The target is an AGAP004197-PA-like protein from Protostomia, possibly a single domain of it: MLHRKADIALIGLAVMGQNLILNMDSKGFVVCAYNRTVDKVTHFLENEAKGTNIIGASSLQDMVNKLKKPRKIMMLVKGKRNVGQHVRAGSIGP

The starting binder is a nanobody of 125 residues: QVQLQESGGGLVQAGGSLRLSCAASGRTTSDWLFGWFRQAPGKEREFVAAIIPALEYTKYVDSVKGRFTISRDNSKNTVYLEMNSLKPEDTAVYYCGADEDPDIYATSPDDFDYWGQGTQVTVSS

Predicted complex (target, then binder):
């Protein structure tokens, strides 16, 4: 089992999220990927992210446990009135 | 099929304390975003606090930091707002909101899909 903690987590594995996480991996960040539909994480790791250092999480709690401190996350959220996704980044915990 | 019901409001003197409860039913989980908002007469509904239990994440509006604590009891599917050192300006109807997307920047009423009916908090001087 890898003992490496992720520098940042990304929540949301639609196309924009996948492209962002792959770009961050290419720049040397260790990124933890999570999606509410967990099968998308497995599929992403076995396909688009094959051969990368990207780490998957099976739950939000698993994701938190895999992050180094201070914990940084990025999330793709949908606009409530408009179709589309917004990237939001921030820190959780101390 | 998510229902939220607030309780615990009432009349309290300045400096006093109240604990609000938001009982959630249906398919909410610890992965969800929960929030408390408040609305004074003639004003817009404003953000008070939010929690995403699975992320151990909480956020507060500056005016309540150090006085209010948001928490969740996973076994009861209930979110709490513990309010201490209450001031007359805290007087409002308090609403519980919930959303399936765990957005740490959700501070607008538009970010929450589900709402309770509200509970009145009145702080007298």
């Amino acid at each position: 089992m890898l003992h490496r903690k992720a520098d940042i987590a990304l929540i949301g594995l639609a196309v924009m999220g996948q492209n962002l996480i792959l770009n961050m991996d290419s720049k040397g960040f260790v990124v933890c990927a999570y999606n509410r539909t967990v099968d998308k994480v497995t599929h992403f790791l076995e396909n688009e992210a094959k051969g990368t250092n990207i780490i998957g999480a099976s739950s939000l709690q698993d994701m938190v446990n895999k992050l180094k401190k201070p914990r940084k996350i990025m999330m793709l959220v949908k606009g409530k009135r408009n179709v589309g996704q917004h990237v939001r980044a921030g820190s959780i915990g101390p | 099929q998510v229902q939220l019901q607030e309780s615990g409001g009432g009349l309290v003197q300045a400096g006093g304390s109240l604990r609000l409860s938001c009982a959630a039913s249906g398919r909410t989980t610890s992965d969800w975003l929960f929030g408390w908002f408040r609305q004074a007469p003639g004003k817009e509904r404003e953000f008070v606090a939010a929690i995403i239990p699975a992320l151990e994440y909480t956020k507060y509006v500056d005016s309540v930091k150090g006085r209010f604590t948001i928490s969740r009891d996973n076994s009861k599917n209930t979110v709490y707002l513990e309010m201490n050192s209450l001031k007359p300006e805290d007087t409002a109807v308090y609403y519980c909101g919930a959303d399936e997307d765990p957005d740490i920047y959700a501070t607008s009423p538009d970010d929450f899909d589900y709402w309770g009916q509200g509970t009145q908090v009145t702080v007298s001087s």

The site on the target has a greasy patch, where helical Leu60, Met63 and Val64 meet Ile73 and Met75 on a strand and Ile92 in a loop. Nearby are the positively charged Arg36, Lys80, Arg81 and Arg88. The nanobody reaches the patch with its binding loops, CDR1 to CDR3, and meets the charges with acidic residues in CDR3.

Every structure and every change in binding described here is a computed prediction, and none is measured. Residues are numbered sequentially along each chain, without an antibody scheme. Each mutant edits the binder and is compared with the parent, the best design up to that point.

Problem. Assuming the aspartate 110 to glutamate mutant were built, would it be expected to beat the parent at binding?

Solution. Probably not; they are predicted to be even. Asp110 in CDR3 forms a salt bridge with the target's Arg81. The longer Glu110 keeps the bridge and also rests against the arginine, which seems to add little. The parent stays.

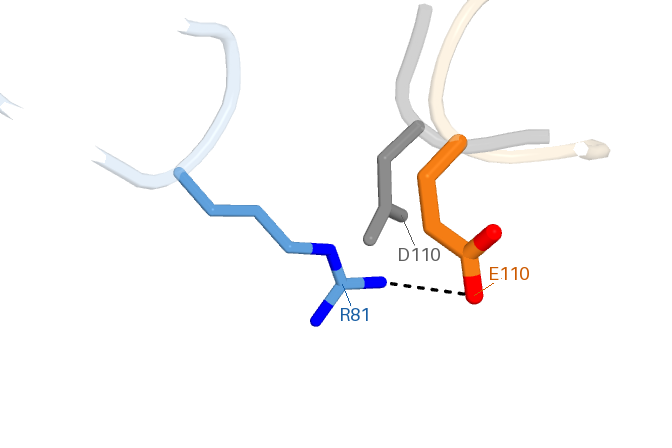
Aspartate 110 to glutamate beside the target's Arg81, with the old side chain gray, the new one orange and target residues blue. In every panel, a dashed line is a polar contact in that particular model; the text follows the consensus of the predictions, so the two can differ.

Problem. Is the predicted effect of leucine 55 to methionine on affinity positive, negative or null?

Solution. About null. Leu55 in CDR2 lies against the target's Leu60 and Ile92. Met55 keeps both and reaches Val64 too. A flexible hydrophobic chain apparently fills this spot about as well as leucine, so the parent is unchanged.

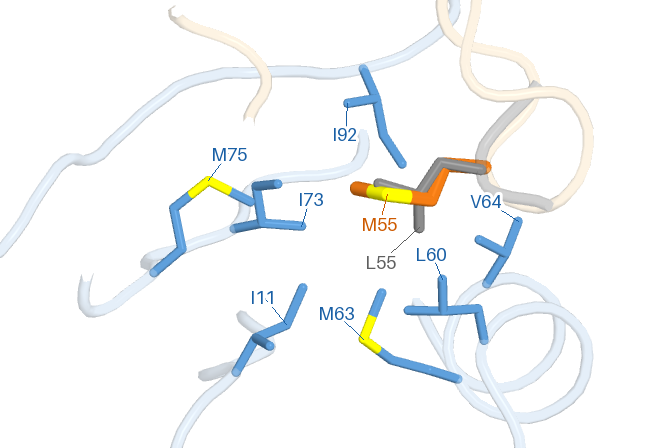
Leucine 55 to methionine among the target's Leu60, Val64 and Ile92.

Problem. Do leucine 55 to asparagine and tyrosine 105 to proline together reduce predicted affinity?

Solution. Yes, greatly, and the pair is dropped. The mutant has no reliable placement on the target. Asparagine brings a polar amide to the greasy patch, while proline in CDR3 gives up Tyr105's packing against the target's Arg88 and Ala89 and its hydrogen bond to the Ala89 backbone. Either edit could be responsible.

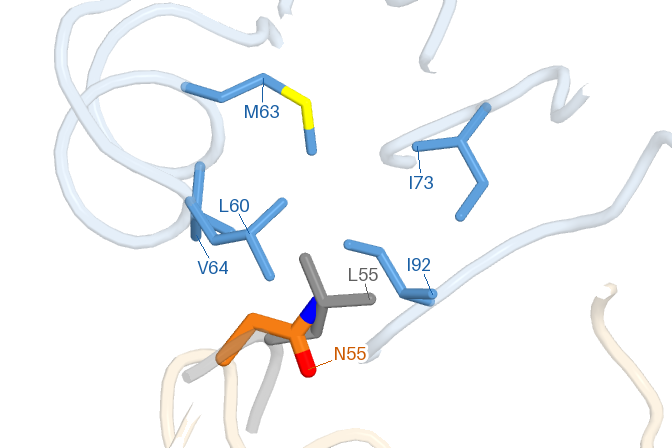
Leucine 55 to asparagine, overlaid on the parent's pose near the target's Leu60, Val64 and Ile92.

Problem. If the parent acquires glutamate 56 to glycine and tyrosine 105 to glutamate, which way does predicted binding move?

Solution. Upward, and this mutant becomes the parent. Glu56 in CDR2 has no lasting target contact, and Gly56 only grazes the target's Gly93. Glu105 gives up tyrosine's hold on the target's Ala89 but stays against Arg88, now with a salt bridge. The binder's Pro102 also loses touch with the target's Leu60. The new charge pair may help, as may removing an acid beside the greasy patch, but the two edits cannot be credited separately.

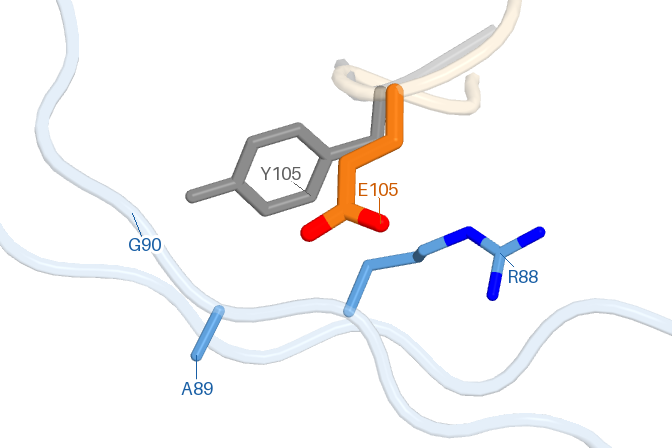
Tyrosine 105 to glutamate beside the target's Arg88, Ala89 and Gly90.

Problem. Consider isoleucine 104 to histidine. Does it raise, lower or preserve predicted binding?

Solution. It lowers it sharply and is discarded. Ile104 in CDR3 nestles among the target's Ile73, Met75, Arg88 and Ala89, whereas the mutant finds no convincing binding position. A flat, polar ring probably suits this largely hydrophobic hollow poorly.

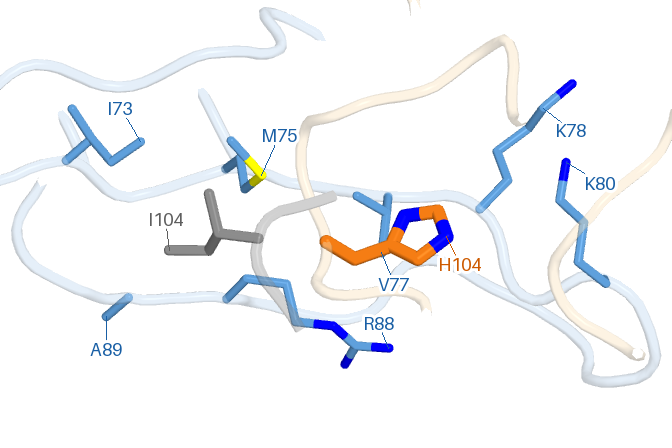
Isoleucine 104 to histidine, overlaid on the parent's pose near the target's Ile73, Met75, Arg88 and Ala89.

Problem. Could you assess whether leucine 55 to valine makes a better or a worse predicted binder?

Solution. A much worse one, so leucine stays. The model can no longer dock the nanobody with confidence. Valine is hydrophobic but shorter than leucine or methionine, and it branches close to the backbone, so it may fail to reach the target's Leu60 and Ile92.

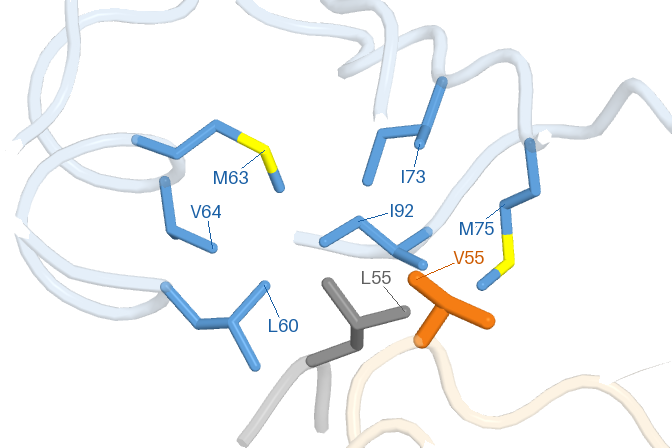
Leucine 55 to valine among the target's Leu60, Val64 and Ile92.

Problem. Would a mutant with aspartate 31 to valine and leucine 55 to tyrosine be expected to outdo the parent?

Solution. Probably not; it is predicted to fall far short and is set aside. Asp31 in CDR1 and Leu55 both touch the target's Leu60, and with both replaced the complex becomes uncertain. Tyrosine may be too bulky and rigid for leucine's place, though Val31 could share the blame.

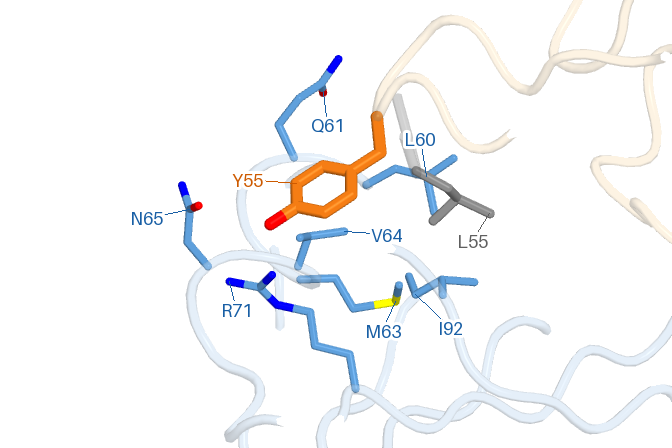
Leucine 55 to tyrosine, overlaid on the parent's pose near the target's Leu60, Val64 and Ile92.

Problem. Is the computed effect of tyrosine 57 to phenylalanine on affinity positive, negative or null?

Solution. Strongly negative, so tyrosine is kept. Tyr57 in CDR2 leans on the target's Ile92, and removing just its hydroxyl leaves no trustworthy pose. The contacts do not explain this, since the ring remains and the hydroxyl has no evident target partner.

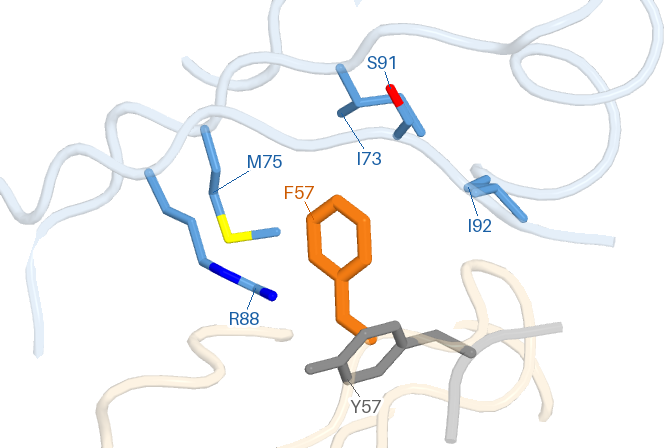
Tyrosine 57 to phenylalanine near the target's Arg88, Ser91 and Ile92.

Problem. Does glycine 56 to phenylalanine reduce the binder's predicted affinity?

Solution. No, it raises it, and the mutant becomes the parent. Where Gly56 merely brushes the target's Gly93, Phe56 lies across Val64, Gly93 and Pro94. Aromatic rings pack well against proline and exposed backbone, so the gain plausibly comes from covering surface that neither glutamate nor glycine uses well.

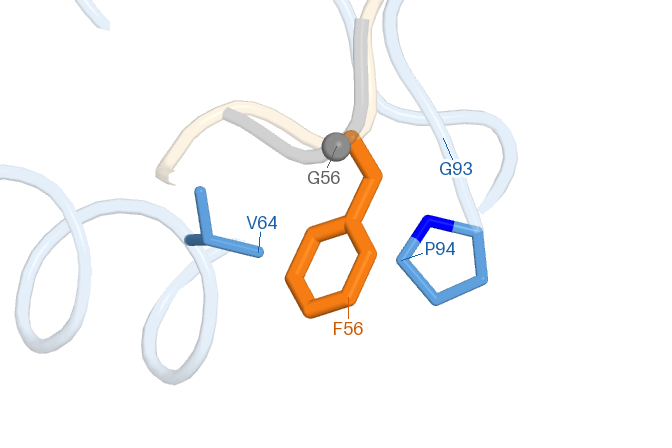
Glycine 56 to phenylalanine beside the target's Val64, Gly93 and Pro94.

Problem. If the parent acquires aspartate 99 to threonine, which way does predicted binding move?

Solution. Probably nowhere, and the parent stays. Asp99 in CDR3 forms a salt bridge with the target's Lys80, which Thr99 only skims. Meanwhile the binder's Glu100 gains a backbone hydrogen bond with the target's Arg36, perhaps offsetting the loss.

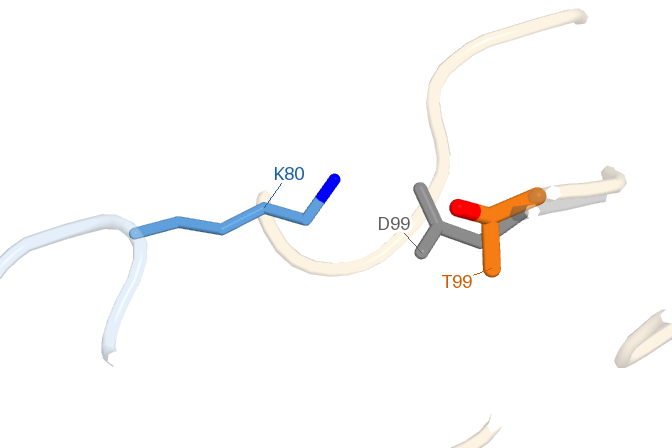
Aspartate 99 to threonine beside the target's Lys80.

Problem. Consider aspartate 99 to isoleucine. Does it raise, lower or preserve modelled binding?

Solution. It lowers it steeply, with no dependable pose, and is dropped. Losing the bridge to the target's Lys80 is unlikely to be the whole reason, because threonine loses it too. A larger, wholly nonpolar side chain may sit badly beside the lysine or disturb the loop.

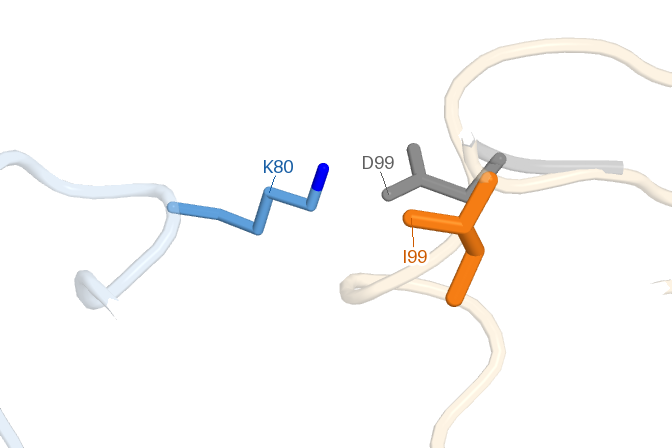
Aspartate 99 to isoleucine, overlaid on the parent's pose near the target's Lys80.

Problem. With Phe56 now next door, does leucine 55 to valine make a better or a worse predicted binder?

Solution. A far worse one, again discarded. Leucine's packing against the target's Leu60 and Ile92 gives way to an uncertain complex. The neighbouring ring apparently cannot make up for a shorter side chain here.

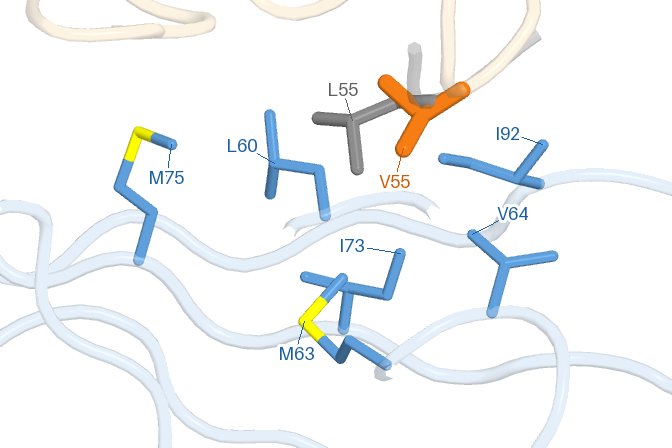
Leucine 55 to valine amid the target's Leu60, Met63, Val64 and Ile92.

Problem. Assuming a mutant with aspartate 101 to glutamate and aspartate 113 to glutamine were built, would it be expected to beat the parent?

Solution. Probably not; they are predicted to be level, and the parent stays. In CDR3, Glu101 trades a salt bridge with the target's Arg36 for packing against Val77. Gln113 loses the bridge to the target's Lys80 and keeps no regular contact. Either these bridges matter little or the new packing compensates.

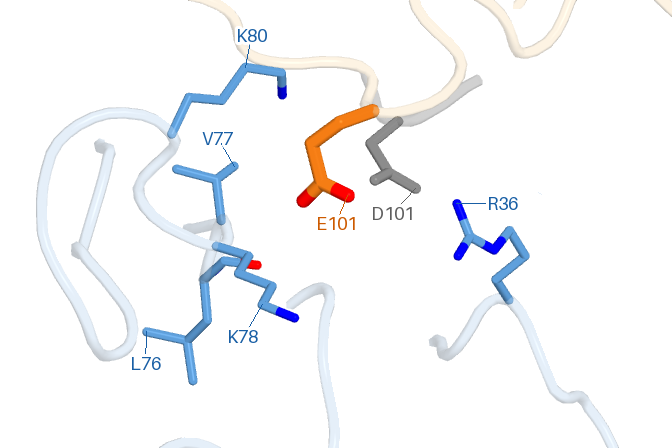
Aspartate 101 to glutamate near the target's Arg36, Val77 and Lys80.

Problem. Is the predicted effect of aspartate 113 to histidine on affinity positive, negative or null?

Solution. Heavily negative, so aspartate remains. The salt bridge with the target's Lys80 dwindles to a glancing touch. The Gln113 mutant also lacks that bridge yet holds level, so histidine's ring may itself fit poorly, or Glu101 may mask the cost in that mutant.

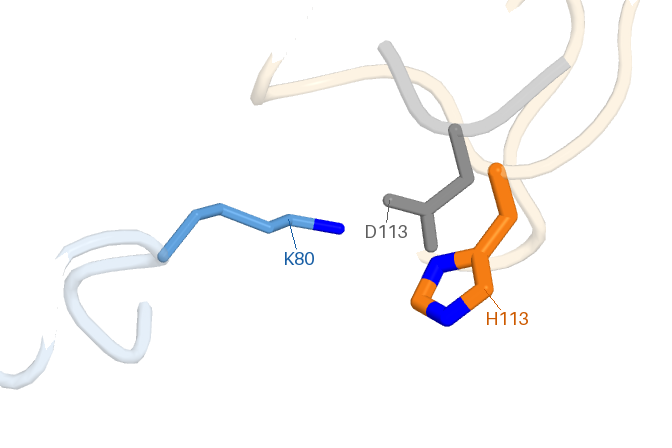
Aspartate 113 to histidine beside the target's Lys80.

Problem. Do leucine 55 to tyrosine and phenylalanine 56 to tyrosine together reduce predicted affinity?

Solution. Yes, severely, and neither is kept. In the parent these positions cover the target's Leu60, Ile92, Val64, Gly93 and Pro94, but the mutant has no settled placement. Tyr55 is suspect, as both mutants carrying it fare badly, though it is never tested alone and neither is Tyr56.

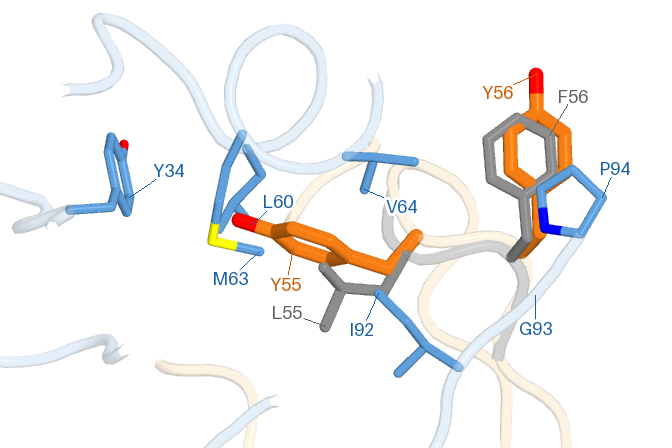
Leucine 55 to tyrosine and phenylalanine 56 to tyrosine, overlaid on the parent's pose near the target's Leu60, Val64, Ile92 and Pro94.

Problem. If the parent acquires glutamate 105 to proline, which way does predicted binding move?

Solution. Far downward, and the edit is dropped. Glu105 rests on the target's Arg88 and pairs with its charge, while the proline mutant cannot be placed reliably. Since uncharged tyrosine also supports a modelled complex, proline's short ring and its constraint on the CDR3 backbone are likelier causes than lost charge alone.

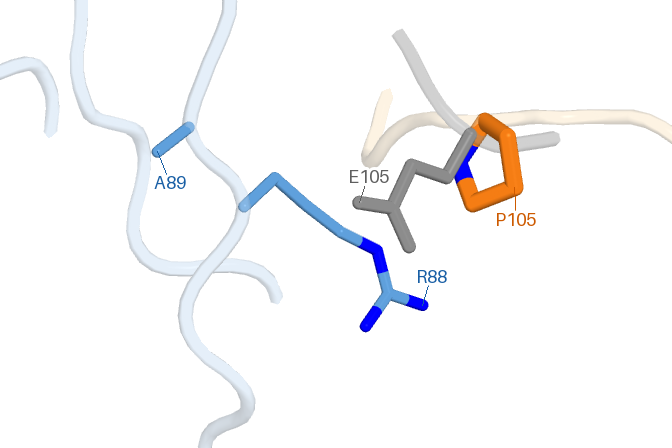
Glutamate 105 to proline, overlaid on the parent's pose near the target's Arg88 and Ala89.

The best design overall carries glutamate 56 to phenylalanine, reached by way of glycine, and tyrosine 105 to glutamate. It is predicted to bind far better than the starting nanobody, with moderate confidence in the modelled interface.

Its sequence is: QVQLQESGGGLVQAGGSLRLSCAASGRTTSDWLFGWFRQAPGKEREFVAAIIPALFYTKYVDSVKGRFTISRDNSKNTVYLEMNSLKPEDTAVYYCGADEDPDIEATSPDDFDYWGQGTQVTVSS

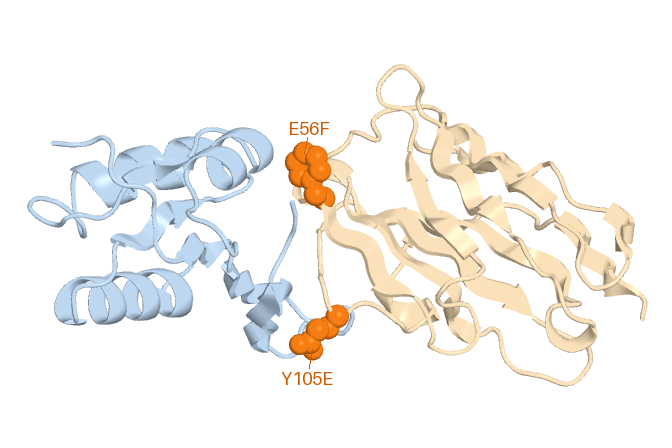
The whole final complex, with the target pale blue, the binder pale orange and side chains that differ from the start as orange spheres.

Against this target, the predictions favor well-fitted hydrophobic side chains flanked by acidic ones. In CDR2 they favor leucine or methionine at 55 against the target's Leu60 and Ile92, phenylalanine at 56 over Val64, Gly93 and Pro94, and tyrosine at 57 against Ile92. In CDR3 they favor isoleucine at 104 against the target's Ile73 and Met75, with Asp103 and Glu105 facing Arg88, although the benefit of Glu105 is never isolated.

The binder's other acids look more forgiving, tolerating threonine at 99, glutamate at 110, and Glu101 together with Gln113. The predictions argue against valine at 55, phenylalanine at 57, isoleucine at 99, histidine at 104 or 113, and proline at 105. Asparagine and tyrosine at 55 also look risky, though they appear only alongside other edits.